The target is a bacterial type II toxin-antitoxin system toxin of the RelE/ParE family.

Target sequence: MMDDQKRVTVAFYRTNLGREPVREWLKALDPADRKIVGDDLQTLEYGWPLGMPLCRAIRSHKGLWEVRSNLSSGRIARVLFCMVGGRMVLLHAFIKKTQKTPDHELNVAAKRMKGEKDD

Starting nanobody, numbered sequentially along the chain: QVQLQESGGGLVQAGGSLRLSCAASGNIDSIFRYGWYRQAPGKEREFVAGIFSGRTNYADSVKGRFTISRDNAKNTVYLQMNSLKPEDTAVYYCAALDFLERRSYWGQGTQVTVSS

A model of the two together, with the target as the first chain:
């Protein structure tokens, strides 16, 4: 990495086929929203651990965390991640349409987290 | 591709000041962080200063003496170096991190020599 003062380093979860879902999701965002989310993730790299309003632990899934980003449209992006050996592994991302994170989104992230922690 | 071009290096007496510039061009939409690094002869390249989203951070050896800044309109990053010491003598490199591609880009460097 370019800078050794980071506390943790962002890594993208990689499927068995070599795809990186969160990186692809970020690339699909409008540039302004991509910058908002990217800036928030980098803030965590230098300041981990941080809490609300930026980041919180997911109480129903030990080891799973969530970054909340206020997008330019007023919508909230959520990026689910886990920590593995100093790496902040980005597992799953979506734009919040309700107050509650849907169980489906949590299930996707939890399955990916299990794969990262079993290595 | 991202191209980085440094300028502003030179010879200066101890206690003096220099301002380095780094002009960025190319596909810079995914560049969220810029930084300055330096490498003295026989030493490893070391972090000097970084800037992202208006936030800055510095190596302990330069805190209070060096200031990094960015002019977004010119896509240029600056390093203001004050109270220079012979220990600051090095080739100074501008770097850019492409967050999404996980790739760093580097300039060719500019020599800074501080005479005692």
């Amino acid at each position: 990495m370019m800078d050794d003062q980071k506390r943790v380093t962002v890594a993208f979860y990689r499927t068995n086929l070599g795809r990186e879902p969160v990186r692809e999701w970020l690339k699909a965002l409008d540039p302004a929203d991509r910058k908002i989310v990217g800036d928030d993730l980098q803030t965590l790299e230098y300041g981990w651990p941080l809490g609300m309003p930026l980041c919180r632990a997911i109480r129903s899934h030990k080891g799973l965390w969530e970054v909340r980003s206020n997008l330019s449209s007023g919508r909230i992006a959520r990026v689910l991640f886990c920590m593995v050996g100093g790496r902040m592994v980005l597992l799953h991302a979506f734009i919040k349409k309700t107050q509650k994170t849907p169980d489906h989104e949590l299930n996707v992230a939890a399955k990916r987290m299990k794969g990262e922690k079993d290595d | 591709q991202v191209q980085l071009q440094e300028s502003g290096g030179g010879l200066v007496q101890a206690g003096g000041s220099l301002r380095l510039s780094c002009a960025a061009s190319g596909n810079i939409d995914s560049i969220f962080r810029y930084g300055w690094y330096r490498q003295a002869p026989g030493k490893e390249r070391e972090f000097v200063a970084g800037i992202f989203s208006g936030r800055t951070n510095y190596a302990d050896s330069v805190k209070g003496r060096f200031t990094i800044s960015r002019d977004n309109a010119k896509n240029t990053v600056y390093l203001q170096m004050n109270s220079l010491k012979p220990e600051d003598t090095a080739v100074y490199y501008c770097a850019a991190l492409d967050f999404l591609e996980r790739r760093s880009y580097w300039g060719q460097g500019t020599q800074v020599t501080v005479s005692s």

All structures and binding outcomes here are predictions from modeled complexes, not measurements.

## Mutant 1

With L97N, the binder is predicted to bind about as readily as before. L97 in CDR3 lies against target M1 and M2, whereas asparagine makes no lasting contact, suggesting that this hydrophobic contact contributes little. The starting design remains the running best.

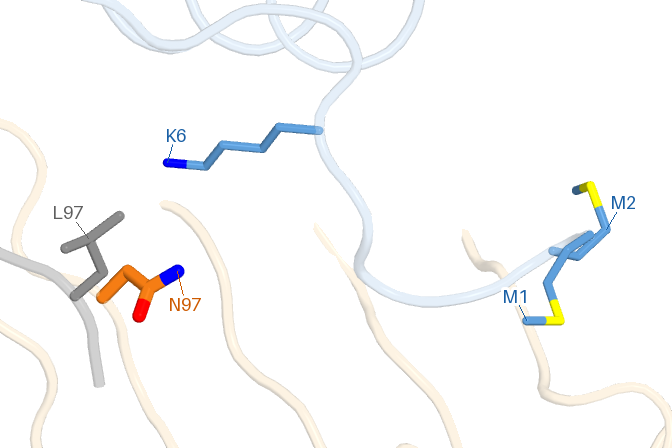
L97N near target M1, M2 and K6, with the old side chain gray, the new one orange and target residues blue. Throughout, dashed lines are the polar contacts of just the one model drawn; the text follows the consensus of the predictions, so the two can differ.

## Mutant 2

Predicted binding after F32G+L97Y is essentially unchanged. Glycine gives up the contacts of CDR1's F32 with target R34, K35 and G38, while Y97 rests on target M2. Binder S53 loses its hydrogen bond to target D39, but binder R33 gains a salt bridge to target E45, so losses and gains may cancel. Neither replacement is kept.

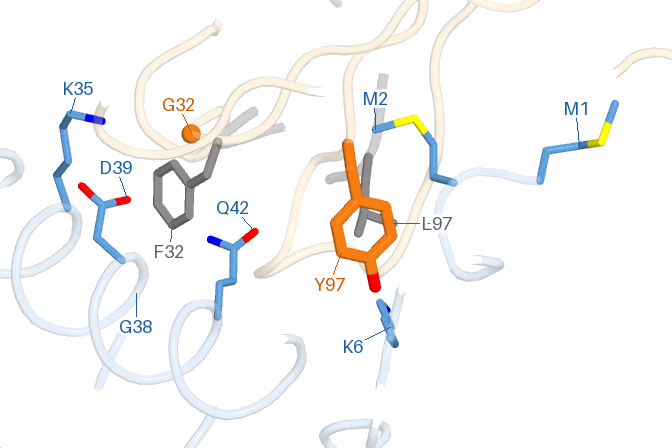
F32G+L97Y near target M2, K35, G38 and D39.

## Mutant 3

The binder with R102Y should bind about as avidly as the running best. Tyrosine preserves this CDR3 position's contact with target F12 and adds a hydrogen bond to target E20, while binder F32 and L100 lose some packing. It is not carried forward.

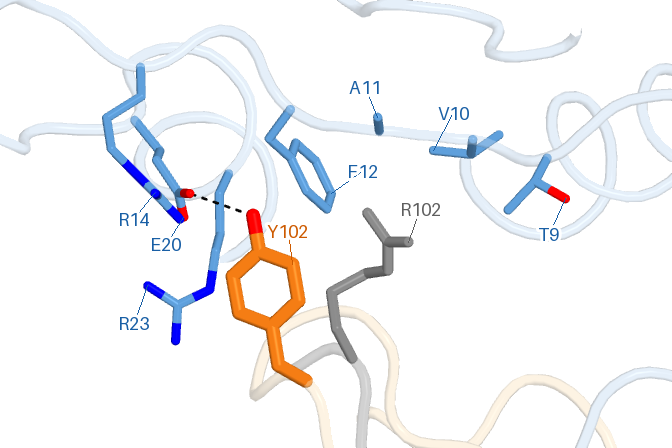
R102Y near target F12 and E20.

## Mutant 4

In silico, the affinity of S30K+L100N+S104G falls far below the running best. No reliable complex emerges. Binder L100 normally nestles against target L26, K27 and R34, which a polar amide may suit poorly, and K30 could bring positive charge near target R34. These effects cannot be separated, and the mutant is dropped.

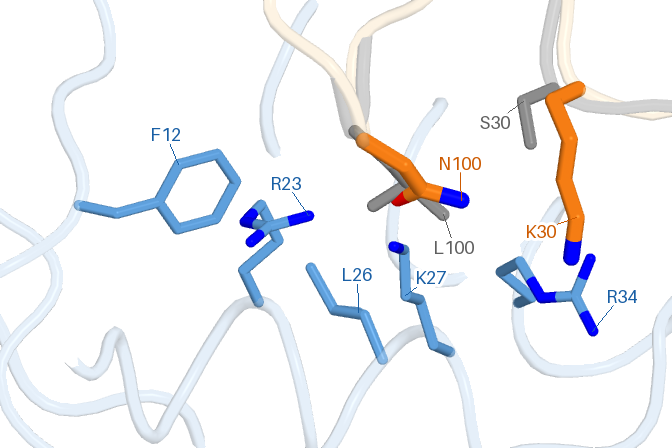
L100N and S30K overlaid on the earlier design's pose, near target L26, K27 and R34.

## Mutant 5

Carrying S30N+A95W, the binder is expected to attach more firmly. In CDR1, S30 only grazes target R34, whereas N30 hydrogen-bonds to it. W95 in CDR3 contacts target M2, as alanine does, with a larger nonpolar surface. Binder F99 gains contact with target G38, and binder N57 loses its hydrogen bond to target Q5. Either replacement could be responsible, and the pair becomes the running best.

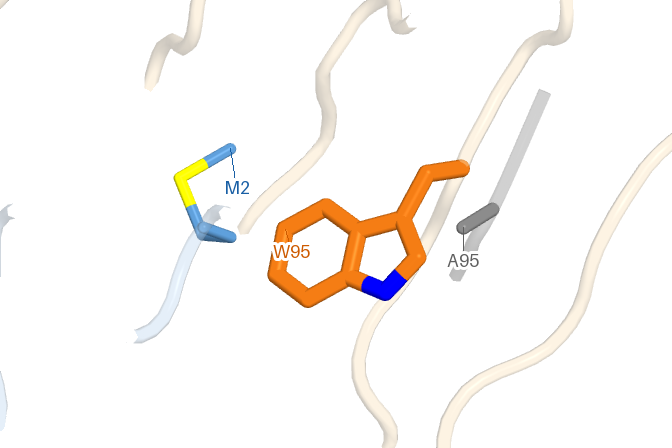
A95W beside target M2.

## Mutant 6

I28T+F32N+E101R yields a binder predicted to grip far less firmly than the running best. Its placement is uncertain. Binder I28 has no stable contact to lose, but N32 removes the ring lying along target R34, K35 and G38, and R101 reverses a charge near target R23. Since glycine is tolerated at 32 in mutant 2, ring loss alone is a doubtful explanation. None is retained.

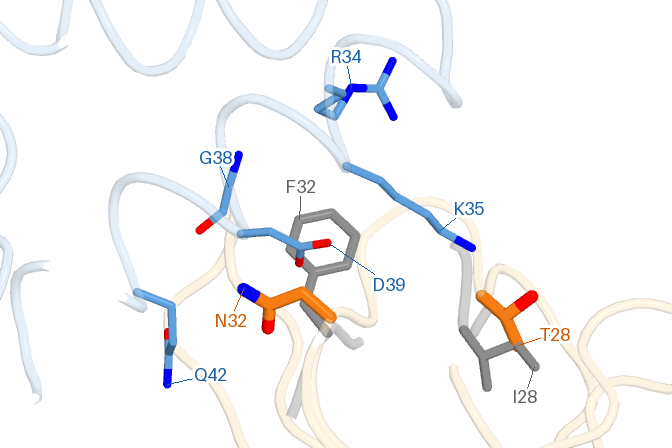
F32N and I28T, with target R34, K35 and G38.

## Mutant 7

With F32Y+S53D+L100F, the binder is predicted to bind far less readily. The complex cannot be modeled reliably. S53 in CDR2 hydrogen-bonds to target D39, which would probably repel an aspartate. The larger side chains at binder positions 32 and 100 might also crowd target R34. The cause is unresolved, and all are discarded.

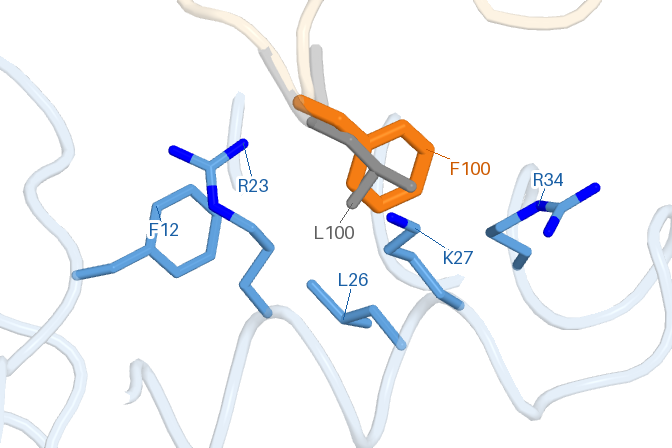
L100F near target L26, K27 and R34.

## Mutant 8

Predicted binding after L100E is sharply reduced. No dependable binding mode remains. Although target K27 and R34 are basic, leucine presumably uses their aliphatic stems, together with target L26, as a nonpolar surface where a carboxylate would be costly to bury. Leucine stays.

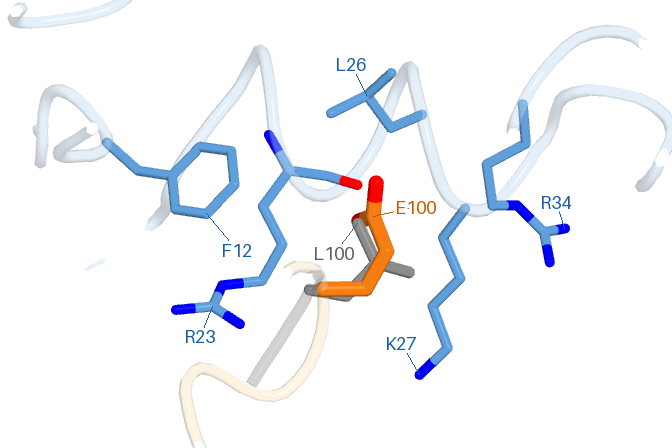
L100E overlaid on the earlier design's pose, near target L26, K27 and R34.

## Mutant 9

The binder with R102Y should bind far less avidly than the running best. It finds no convincing position on the target. In this background, binder R102 lies against target V10 and F12 and forms a salt bridge with target E45. That bridge is absent from the starting design, which may explain why mutant 3 tolerates the same replacement. Arginine stays.

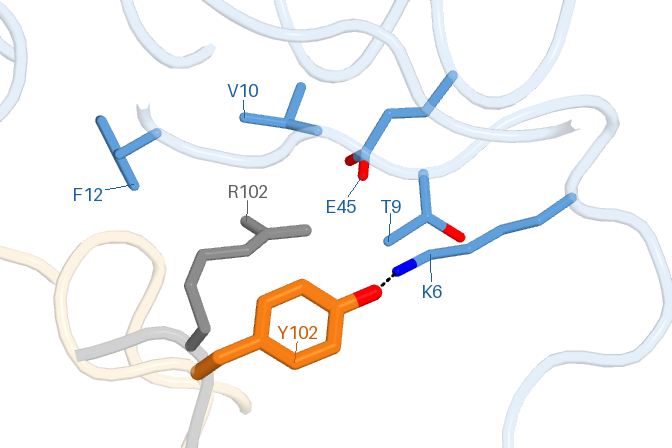
R102Y near target V10, F12 and E45.

## Mutant 10

In silico, the affinity of F99E declines steeply relative to the running best. The docking becomes unreliable. F99 in CDR3 fills a largely nonpolar site formed by target V10, G38, L41 and Q42, where glutamate would likely bury an unpaired charge. Phenylalanine is retained.

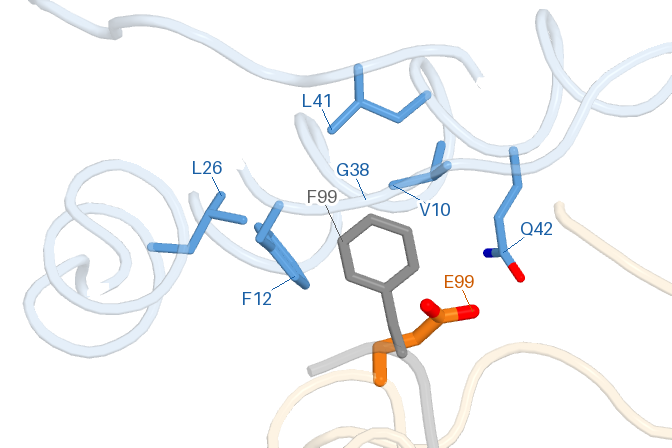
F99E overlaid on the earlier design's pose, near target V10, G38, L41 and Q42.

## Mutant 11

Carrying R102H, the binder is expected to attach far less firmly. No trustworthy complex forms. Histidine is shorter than arginine and mostly neutral, so, like tyrosine, it probably cannot replace the salt bridge to target E45. The replacement is dropped.

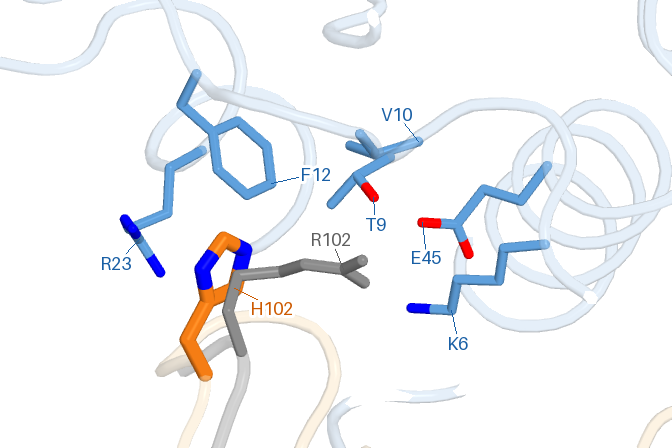
R102H near target V10, F12 and E45.

## Mutant 12

N30S+L100V yields a binder predicted to grip about as firmly as the running best. Serine keeps the hydrogen bond to target R34. Valine loses target L26 but contacts target R23, K27 and R34, and preserves the backbone hydrogen bond to that R23. A smaller aliphatic residue thus appears adequate. The running best stands.

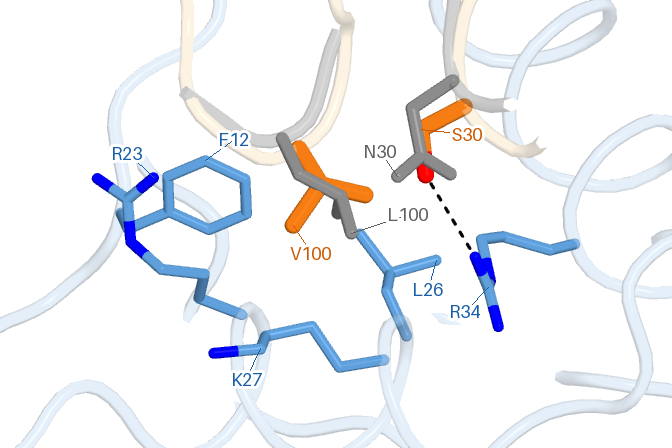
L100V and N30S near target R23, L26, K27 and R34.

## Mutant 13

With R33F+S53N+L100D, the binder is predicted to bind far less readily. Its position on the target is unresolved. Phenylalanine cannot reproduce the hydrogen bond from CDR1's R33 to target Y46, and N53 alters the partner of target D39. By analogy with L100E, the aspartate might suffice to explain the loss. None is kept.

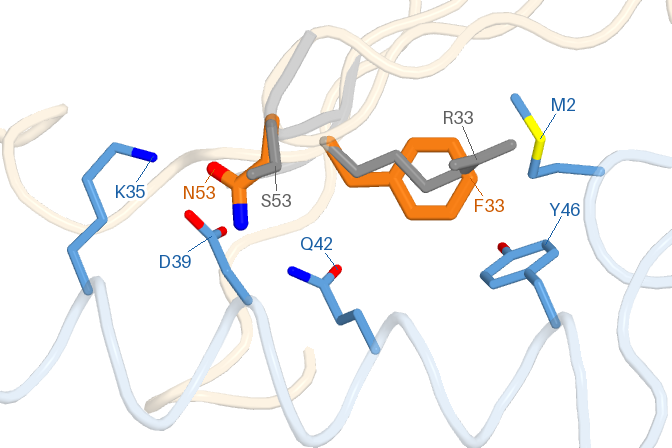
R33F and S53N overlaid on the earlier design's pose, near target D39 and Y46.

## Mutant 14

Predicted binding after R33Y+E101R is greatly reduced. No credible complex is obtained. Tyrosine may not reproduce arginine's packing and hydrogen bond with target Y46. Binder E101 only brushes target R23, but an arginine there could be repelled, as in mutant 6. Neither replacement is tested alone or retained.

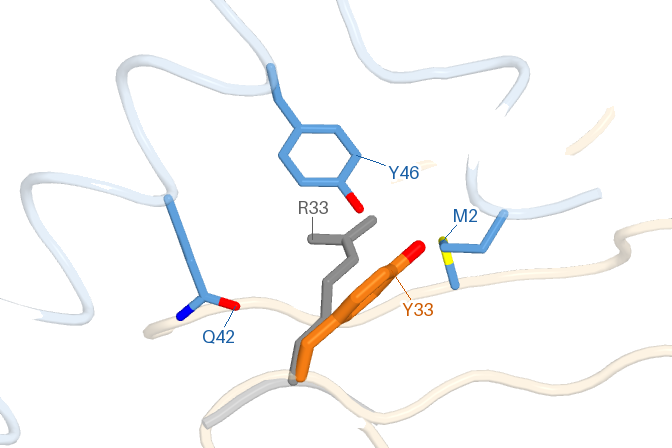
R33Y overlaid on the earlier design's pose, near target Q42 and Y46.

## Mutant 15

The binder with L97F should bind far more avidly than the running best. Direct contacts do not explain this: leucine skims target K6 and Q42, and phenylalanine skims only K6. Elsewhere, binder framework R45 meets target M1, and binder N57 and the Y58 backbone gain hydrogen bonds to target Q5. The ring may help seat the target's N-terminus indirectly, perhaps only in this background, since mutant 2 gains nothing overall with tyrosine. This becomes the running best.

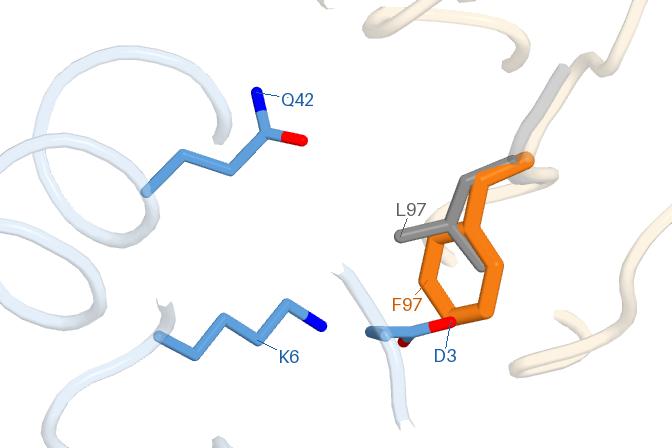
L97F near target D3, K6 and Q42.

## Mutant 16

In silico, the affinity of N57Q+F99T drops far below the running best. No well-defined complex remains. Threonine is probably too small and polar to cover target G38, L41 and Q42 as binder F99 does, and the longer glutamine could disturb the CDR2 hydrogen bond to target Q5. Their contributions are inseparable, and both are discarded.

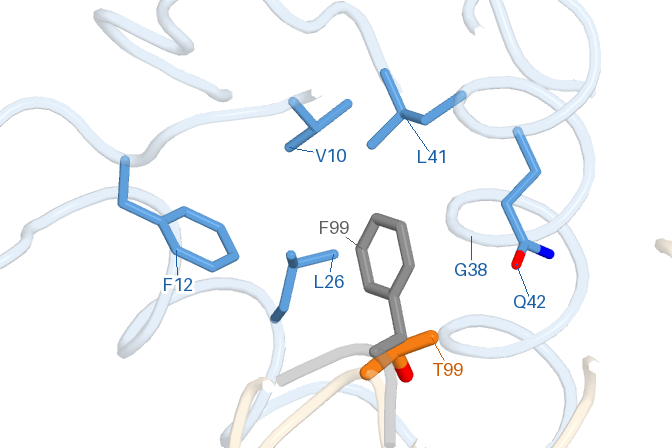
F99T overlaid on the earlier design's pose, near target G38, L41 and Q42.

## Mutant 17

Carrying Y34M+W95A+S104T, the binder is expected to attach more firmly. None of the new side chains holds a lasting target contact, and of the old ones only W95 grazes the target, at D3. Binder framework Y37 and R45 shift their packing from target M1 to M2, while binder E46 picks up M1 and binder W106 loses it. The benefit may come from this reseating, but no single replacement can be credited. All are carried forward.

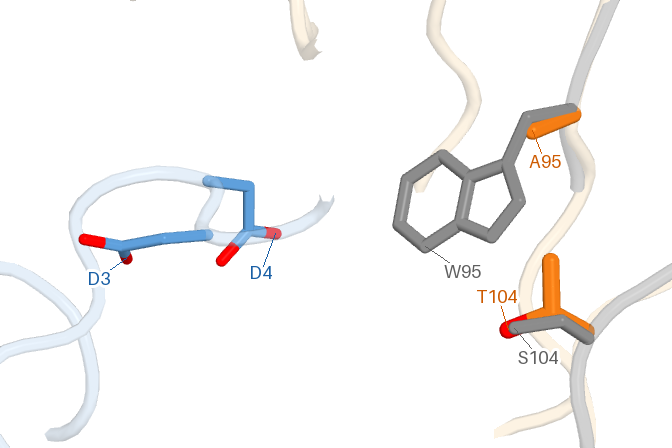
W95A and S104T near target D3 and D4.

## Final design

Mutant 17 is the overall best, predicted to bind far better than the start through a confidently modeled interface. Its net replacements are S30N+Y34M+L97F+S104T.

Final sequence: QVQLQESGGGLVQAGGSLRLSCAASGNIDNIFRMGWYRQAPGKEREFVAGIFSGRTNYADSVKGRFTISRDNAKNTVYLQMNSLKPEDTAVYYCAAFDFLERRTYWGQGTQVTVSS

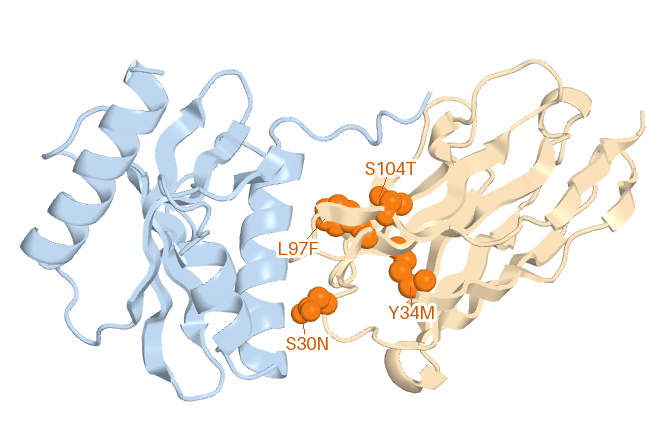
The final complex, with the target pale blue, the binder pale orange and side chains differing from the start as orange spheres.

## What the target wants

The predictions favor a CDR3 with phenylalanine at 99 against target G38, L41 and Q42, leucine or valine at 100 against target K27 and R34, and arginine at 102 reaching target E45. They also favor phenylalanine at binder position 97, apparently for indirect reasons.

Around this core, the favored design offers small polar side chains at 30, 53 and 57 to target R34, D39 and Q5, respectively, and R33 to target D4 and Y46. Binder F32 and F52 lie along the helical surface, while the framework holds target M1 and M2. These roles rest on modeled contacts or combined replacements and are less certain.

The predictions most clearly disfavor acidic residues at binder positions 99 and 100, and replacing R102 once its salt bridge forms. Aromatics at 33, aspartate at 53 and arginine at 101 also warrant caution, although each appears only alongside other replacements.